Interviewer: The target is a hemerythrin-like domain-containing protein from Oxalobacteraceae, and the binder is a nanobody.

Target sequence: MTTSLTSLWSPDLAVGSVTLDRRNRDVFEQLAAAGSRIERLDAADLTRWLRATYTQFDTLLLEEEAELAEIAYPELAFHRKLHEQARSITRTARLQLARPDSATLVADLARESCAALSFWLMRHVIDVDKLFFPYIDARYRVA

Starting nanobody: QVQLQESGGGLVQAGGSLRLSCAASGNTFHLIFMGWYRQAPGKEREFVAAIVGETFTFYADSVKGRFTISRDNAKNTVYLQMNSLKPEDTAVYYCASSVIEYWGQGTQVTVSS

Predicted structure:
Amino acid sequence: MTTSLTSLWSPDLAVGSVTLDRRNRDVFEQLAAAGSRIERLDAADLTRWLRATYTQFDTLLLEEEAELAEIAYPELAFHRKLHEQARSITRTARLQLARPDSATLVADLARESCAALSFWLMRHVIDVDKLFFPYIDARYRVA
Amino acid sequence: QVQLQESGGGLVQAGGSLRLSCAASGNTFHLIFMGWYRQAPGKEREFVAAIVGETFTFYADSVKGRFTISRDNAKNTVYLQMNSLKPEDTAVYYCASSVIEYWGQGTQVTVSS
């Protein structure tokens, strides 16, 4: 029985970019799958799943930065600084994943890191409405 | 179900310190997330600090460097050490679990100038 995260995505988190909203939703769902992956995968497969999950998350950050650069968002440098906190989470998790072979270490790391990344992403999306949503709204057709 | 009980609030002069506690009881098996939010009069509830598992901590920019979140899993308790308090830290502080699914009743922190 999974004891894992529920996906934190909801339509209320949409920022108005079809592409960003889809990527955010996909990442929340990937992170929420940690519980079932812990239950079903051996340590080697869980490690591979975790590395893929961290890569997907890091890619989300890069794609968001590229989109903000494309619309000439004036606070992009500050926005990248906010993303560094999330990169610190994936960097710390990757370093821990490179340590000794313990199935219980990998399972605990999967649970903790996916919860931390989910929480960060939820807060970031909420706070982003205050920082760049007007630029997205002005630059992108939504309907 | 999980019940959350905050304690440790009170009146303190600017520059002072307080430590808040949040004790969790009930079905605590799945408490990976514990956090603090606060609400000043006339303002929306805002995030203060969170701890996820034993490794990952998060702080609002306004409290970074002054506040420290920690937990004691044997007691199912999370702590918020608040140093260098400012009048703008005055608020009701709420403990939350499971990413805002469970909330405590709040504890008042008042910082006088």
């Amino acid at each position: 029985m999974t004891t894992s995260l529920t996906s934190l995505w909801s339509p209320d988190l949409a920022v108005g970019s079809v592409t960003l909203d889809r990527r955010n939703r996909d990442v929340f769902e990937q992170l929420a799958a940690a519980g079932s992956r812990i239950e079903r995968l051996d340590a080697a497969d869980l490690t591979r799943w975790l590395r893929a999950t961290y890569t997907q998350f890091d890619t989300l950050l890069l794609e968001e930065e590229a989109e903000l650069a494309e619309i000439a968002y004036p606070e992009l440098a500050f926005h990248r600084k906010l993303h560094e906190q999330a990169r610190s989470i994936t960097r710390t998790a990757r370093l821990q994943l490179a340590r000794p072979d313990s199935a219980t270490l990998v399972a605990d790391l999967a649970r903790e890191s996916c919860a931390a990344l989910s929480f960060w992403l939820m807060r970031h999306v909420i706070d982003v409405d205050k920082l760049f949503f007007p630029y997205i709204d002005a630059r992108y057709r939504v309907a | 179900q999980v019940q959350l009980q905050e304690s440790g609030g009170g009146l303190v002069q600017a520059g002072g310190s307080l430590r808040l506690s949040c004790a969790a009881s009930g079905n605590t098996f799945h408490l990976i997330f514990m956090g603090w939010y606060r609400q000043a009069p006339g303002k929306e509830r805002e995030f203060v600090a969170a701890i996820v598992g034993e490794t990952f901590t998060f702080y609002a920019d306004s409290v970074k460097g002054r506040f420290t979140i920690s937990r004691d899993n044997a007691k199912n308790t999370v702590y918020l050490q608040m140093n260098s308090l400012k009048p703008e830290d005055t608020a009701v502080y709420y403990c939350a679990s499971s990413v805002i699914e469970y909330w405590g009743q709040g504890t008042q922190v008042t910082v006088s100038s």

Where do they meet?

Designer: On a mostly helical target surface around Ile89 and Arg111 to Arg123, bordered by the N-terminal loop. All structures and changes in binding here are computed, not measured. Numbering is sequential along each chain, without an antibody scheme.

Interviewer: How does the nanobody fare with p.His30Asn/p.Ile32Leu/p.Glu54Lys/p.Ser98Asp?

Designer: It is expected to be a stronger binder and becomes the current lead. In CDR1, Leu32 keeps isoleucine's contacts with target Arg111, Glu112 and Ala115, while position 30 trades packing against Thr3 for a brush with Thr2. Lysine at 54 in CDR2 may relieve repulsion near target Glu112, and Asp98 in CDR3 makes no lasting contact. No single edit can be credited.

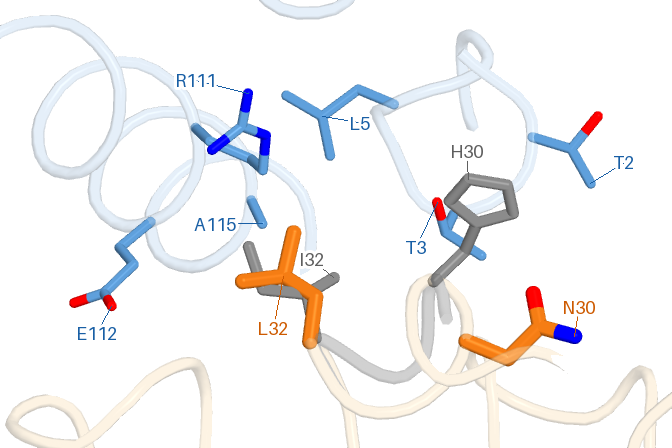
Binder edits p.Ile32Leu/p.His30Asn near target Thr2, Thr3, Arg111, Glu112 and Ala115, with old side chains gray, new ones orange and target residues blue. In every panel, a dashed line is a polar contact in that particular model; some don't hold up in repeat predictions, and the text doesn't count them.

Interviewer: What about p.Asn27Ser/p.Leu32Phe/p.Gly53Lys/p.Phe56Val?

Designer: This candidate is expected to be a much weaker binder, and it has no reliable pose. In the current lead, CDR2's Phe56 covers target Ile89, Glu112, Ser113 and Ala116. Valine probably cannot span that patch, and the larger residues at 32 and 53 may crowd the helix.

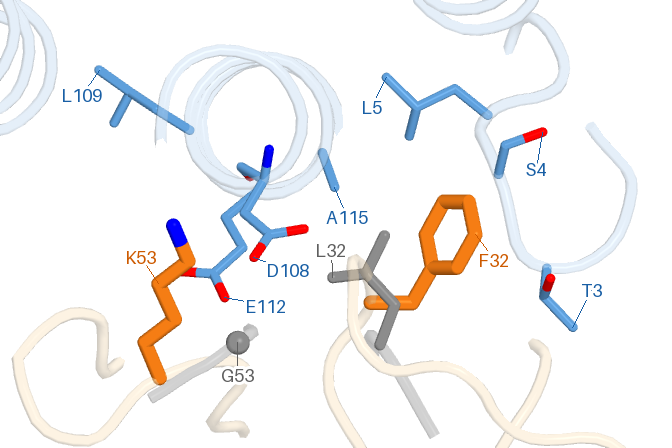
Edits p.Leu32Phe/p.Gly53Lys, overlaid on the earlier pose, near target Asp108, Glu112 and Ala115.

Interviewer: And p.Asn30Leu/p.Leu32Asn/p.Gly53Arg/p.Phe56Thr?

Designer: Again a much weaker binder is expected, with no dependable placement. Binder Leu32 and Phe56 both give way to polar residues, plausibly sacrificing hydrophobic packing around target Glu112.

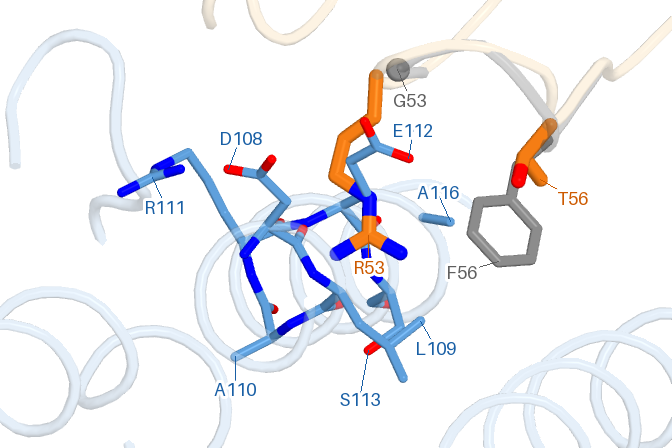
Edits p.Phe56Thr/p.Gly53Arg, overlaid on the earlier pose, near target Asp108, Glu112 and Ala116.

Interviewer: What happens with p.Leu32Asn/p.Phe56His?

Designer: That too is expected to be a much weaker binder. Its pose is uncertain even with binder Gly53 intact. Histidine keeps a ring at 56 but is smaller and more polar, perhaps a poor match for target Ile89 and Ala116, though losing binder Leu32 could matter as much.

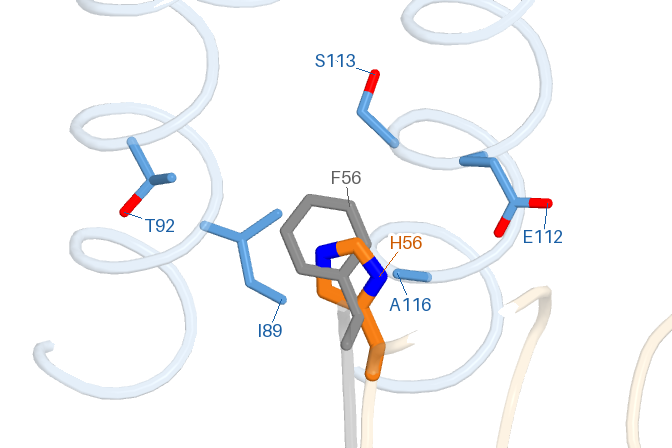
Edit p.Phe56His beside target Ile89, Thr92 and Ala116.

Interviewer: How about p.Asn27His/p.Leu32His?

Designer: It is expected to be a weaker binder, without a trustworthy pose. Binder Asn27 in CDR1 has no stable contact to lose, so I suspect position 32, where leucine may better suit target Ala115 and the carbon stems of Arg111 and Glu112.

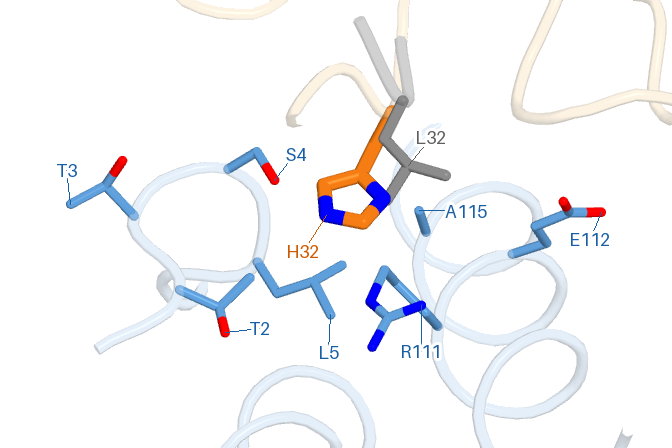
Edit p.Leu32His beside target Arg111, Glu112 and Ala115.

Interviewer: What does p.Phe56Asn/p.Phe58Leu do?

Designer: The expectation is a much weaker binder. In the current lead, CDR2's Phe58 rests against target Ile89, Ala116, Phe119 and Trp120. The new contacts are unresolved, but removing both rings probably leaves this hydrophobic patch poorly covered.

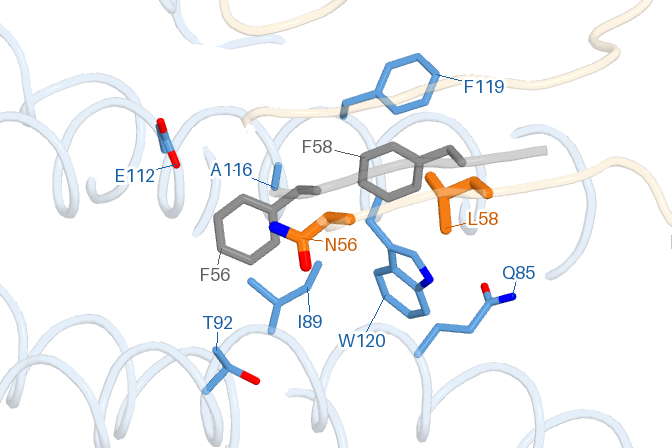
Edits p.Phe56Asn/p.Phe58Leu beside target Ile89, Ala116, Phe119 and Trp120.

Interviewer: And p.Gly53Phe/p.Phe58Leu?

Designer: This is also expected to be a much weaker binder, with no settled pose. Leucine at 58 lacks the flat face that meets the target's aromatics, and a ring may not fit where binder Gly53 skims target Glu112.

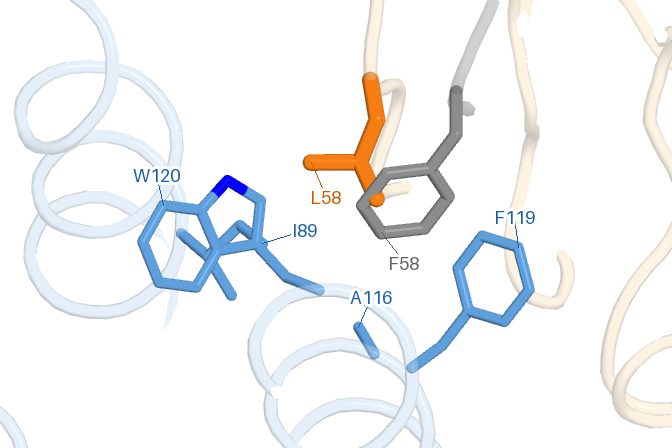
Edit p.Phe58Leu beside target Ile89, Ala116, Phe119 and Trp120.

Interviewer: What comes of p.Gly53Glu/p.Thr55Ile?

Designer: A much weaker binder is expected. Both CDR2 positions originally graze target Glu112, and Thr55 also brushes target Thr92. A new glutamate could repel Glu112 or strain the loop, but there is no reliable pose to confirm either.

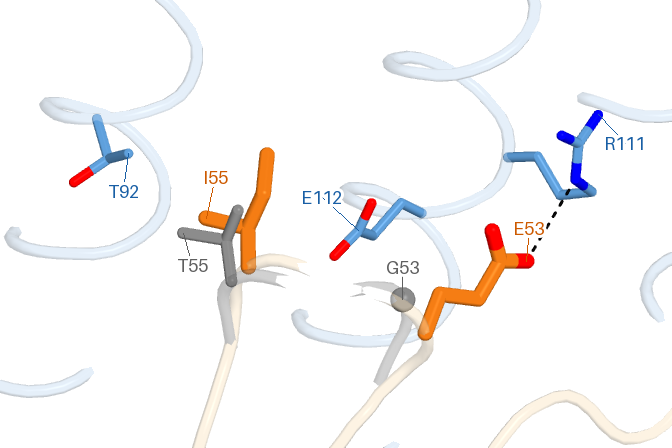
Edits p.Gly53Glu/p.Thr55Ile near target Thr92, Arg111 and Glu112.

Interviewer: How does p.Phe29Gln/p.Phe56Ser compare?

Designer: It is expected to be a weaker binder. Serine at 56 keeps only a light touch on target Ala116, and CDR1's position 29 loses its faint contact with Thr3. Binder Val52 gains packing against target Phe119, apparently too little to replace the ring.

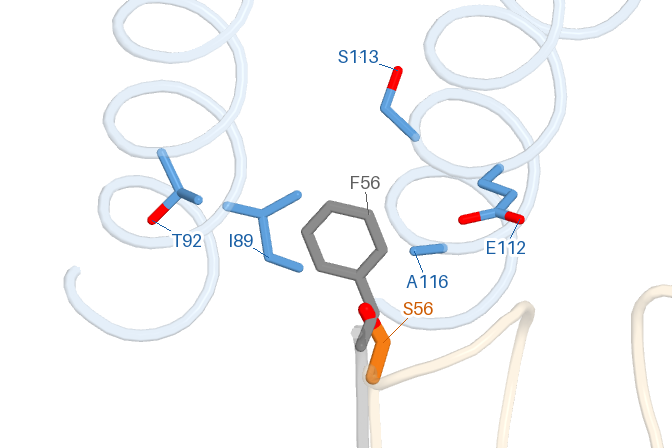
Edit p.Phe56Ser beside target Ile89, Glu112, Ser113 and Ala116.

Interviewer: What about p.Phe29Val/p.Leu32Val/p.Gly53Ser/p.Phe58Tyr?

Designer: That candidate is expected to be a much weaker binder and cannot be placed confidently. Valine shortens the reach of position 32, and tyrosine at 58 brings a hydroxyl toward a hydrophobic patch. Either could hurt, as could the other two edits.

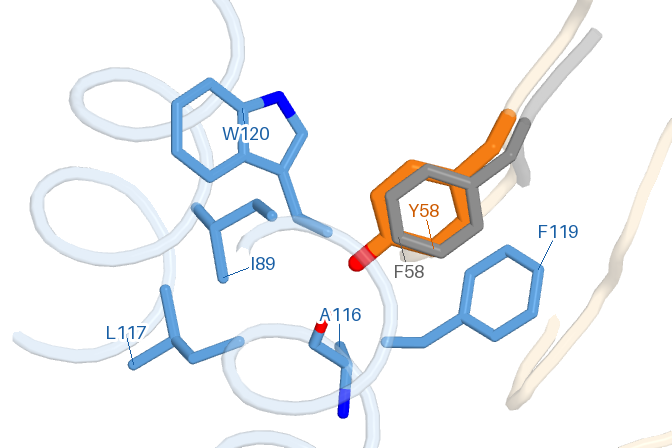
Edit p.Phe58Tyr beside target Ile89, Ala116, Phe119 and Trp120.

Interviewer: And p.Gly53Ala/p.Lys54Arg?

Designer: Here a weaker binder is expected, with an uncertain pose. Both original residues lightly touch target Glu112. Arginine preserves the charge, so perhaps position 53 needs glycine's small size or backbone freedom.

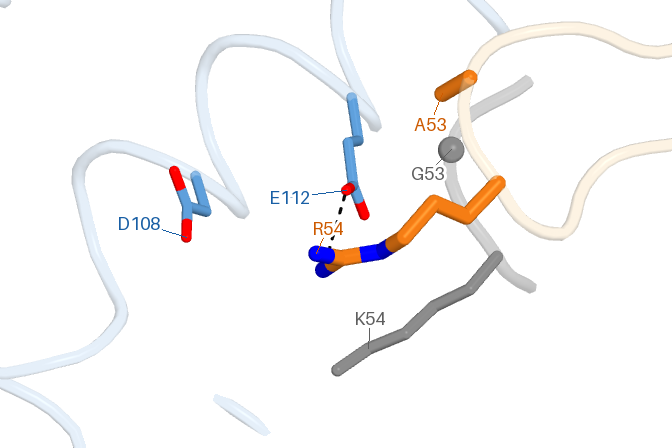
Edits p.Gly53Ala/p.Lys54Arg near target Asp108 and Glu112.

Interviewer: What does p.Asn30Tyr/p.Lys54Arg give?

Designer: It is expected to bind about as well as the current lead, which stays. Binder Arg54 forms a salt bridge and a backbone hydrogen bond with target Glu112, while Tyr30 grazes that residue and the target's N-terminus. These added contacts bring no clear gain, but the apparent tolerance of arginine points to alanine as the previous candidate's problem.

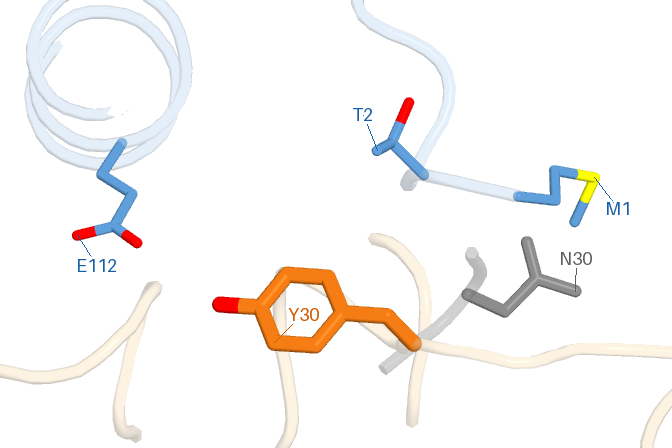
Edit p.Asn30Tyr near target Met1, Thr2 and Glu112, with the old binder overlaid on the new pose.

Interviewer: How about p.Asn27Thr/p.Thr55Ser?

Designer: Predicted binding is essentially unchanged, so neither edit is kept. Position 27 still has no stable contact, and 55 loses its light touches on target Thr92 and Glu112, suggesting both are peripheral. Elsewhere, binder Phe29 settles against target Met1, and Leu32 against Thr3.

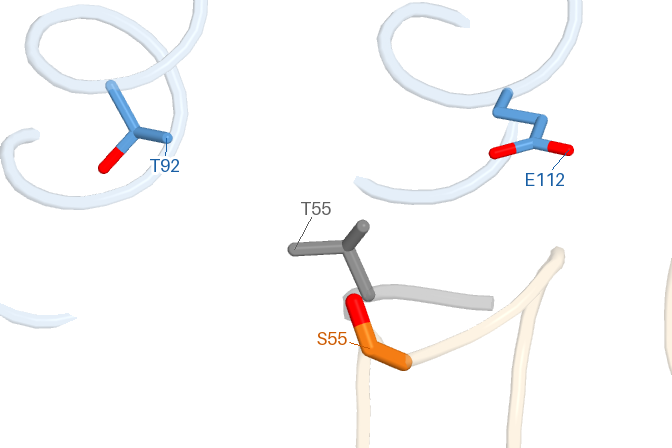
Edit p.Thr55Ser near target Thr92 and Glu112.

Interviewer: What happens with p.Val99Phe/p.Glu101Lys?

Designer: This is expected to be a much stronger binder and becomes the current lead. In CDR3, valine at 99 meets target Leu8 and Met122, whereas phenylalanine meets Leu8, Ala115 and Phe119, plausibly extending the hydrophobic core of the interface. Binder Lys101 makes no lasting contact, but its charge reversal may contribute too.

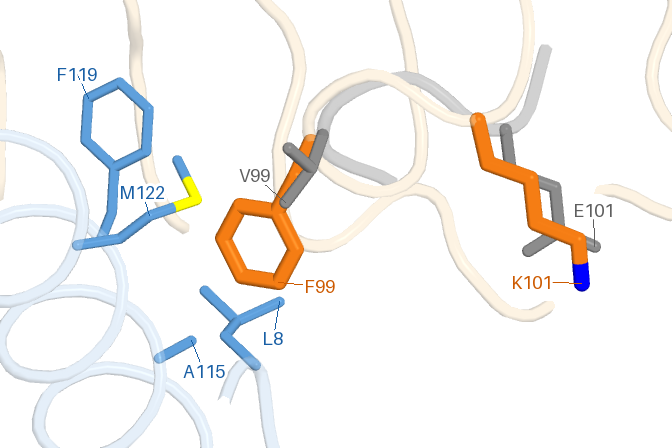
Edits p.Val99Phe/p.Glu101Lys with target Leu8, Ala115, Phe119 and Met122.

Interviewer: And p.Val52Ile/p.Ile100Gly?

Designer: A stronger binder is expected, and both edits join the current lead. In CDR2, Ile52 retains target Glu112, Ala115 and Ala116 and also reaches Phe119, so its extra carbon may fill a gap. Position 100 in CDR3 has no stable contact before or after, though glycine could alter the loop's shape.

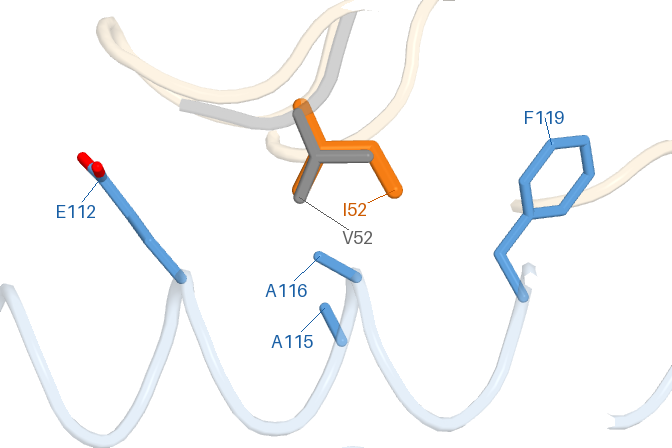
Edit p.Val52Ile beside target Glu112, Ala115, Ala116 and Phe119.

Interviewer: What about p.Asn30Gly/p.Leu32Ile/p.Phe56Tyr/p.Phe99Ile?

Designer: It is expected to be a weaker binder and is set aside. Position 32 keeps its partners, but Gly30 loses light contact with the target's N-terminus, Tyr56 loses target Thr92, and Ile99 trades target Ala115 for Met122. The current lead's backbone hydrogen bond between binder Lys54 and target Glu112 also disappears. These small losses may add up.

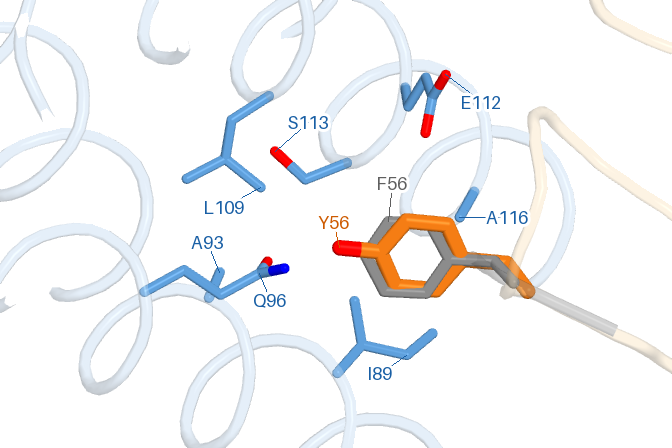
Edit p.Phe56Tyr beside target Ile89, Glu112, Ser113 and Ala116.

Interviewer: Which design comes out best overall?

Designer: The one carrying p.His30Asn/p.Ile32Leu/p.Val52Ile/p.Glu54Lys/p.Ser98Asp/p.Val99Phe/p.Ile100Gly/p.Glu101Lys. It is expected to be a much stronger binder than the start, and its interface is confidently modelled.

Its sequence: QVQLQESGGGLVQAGGSLRLSCAASGNTFNLLFMGWYRQAPGKEREFVAAIIGKTFTFYADSVKGRFTISRDNAKNTVYLQMNSLKPEDTAVYYCASDFGKYWGQGTQVTVSS

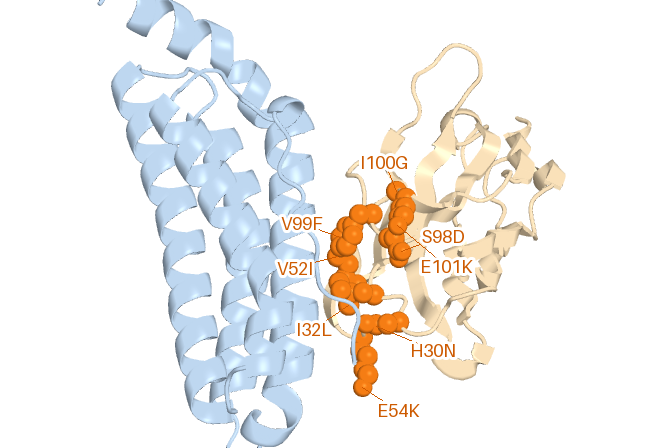
The whole final complex, with the target pale blue, the binder pale orange and side chains that differ from the start as orange spheres.

Interviewer: So what does this target want from a binder?

Designer: The predictions favor hydrophobic cover over target Ile89, Ala115, Ala116, Phe119 and Trp120. On the binder, that means phenylalanines at 56, 58 and 99 and aliphatic side chains at 32 and 52, with the unedited Phe33, Phe47 and Ala50 surrounding target Phe119. Near target Glu112, they favor glycine at 53 and lysine or arginine at 54. Because the edits come in groups, these preferences are inferences, but the predictions argue against polar residues at 32, smaller or more polar replacements at 56 and 58, and adding a side chain at 53.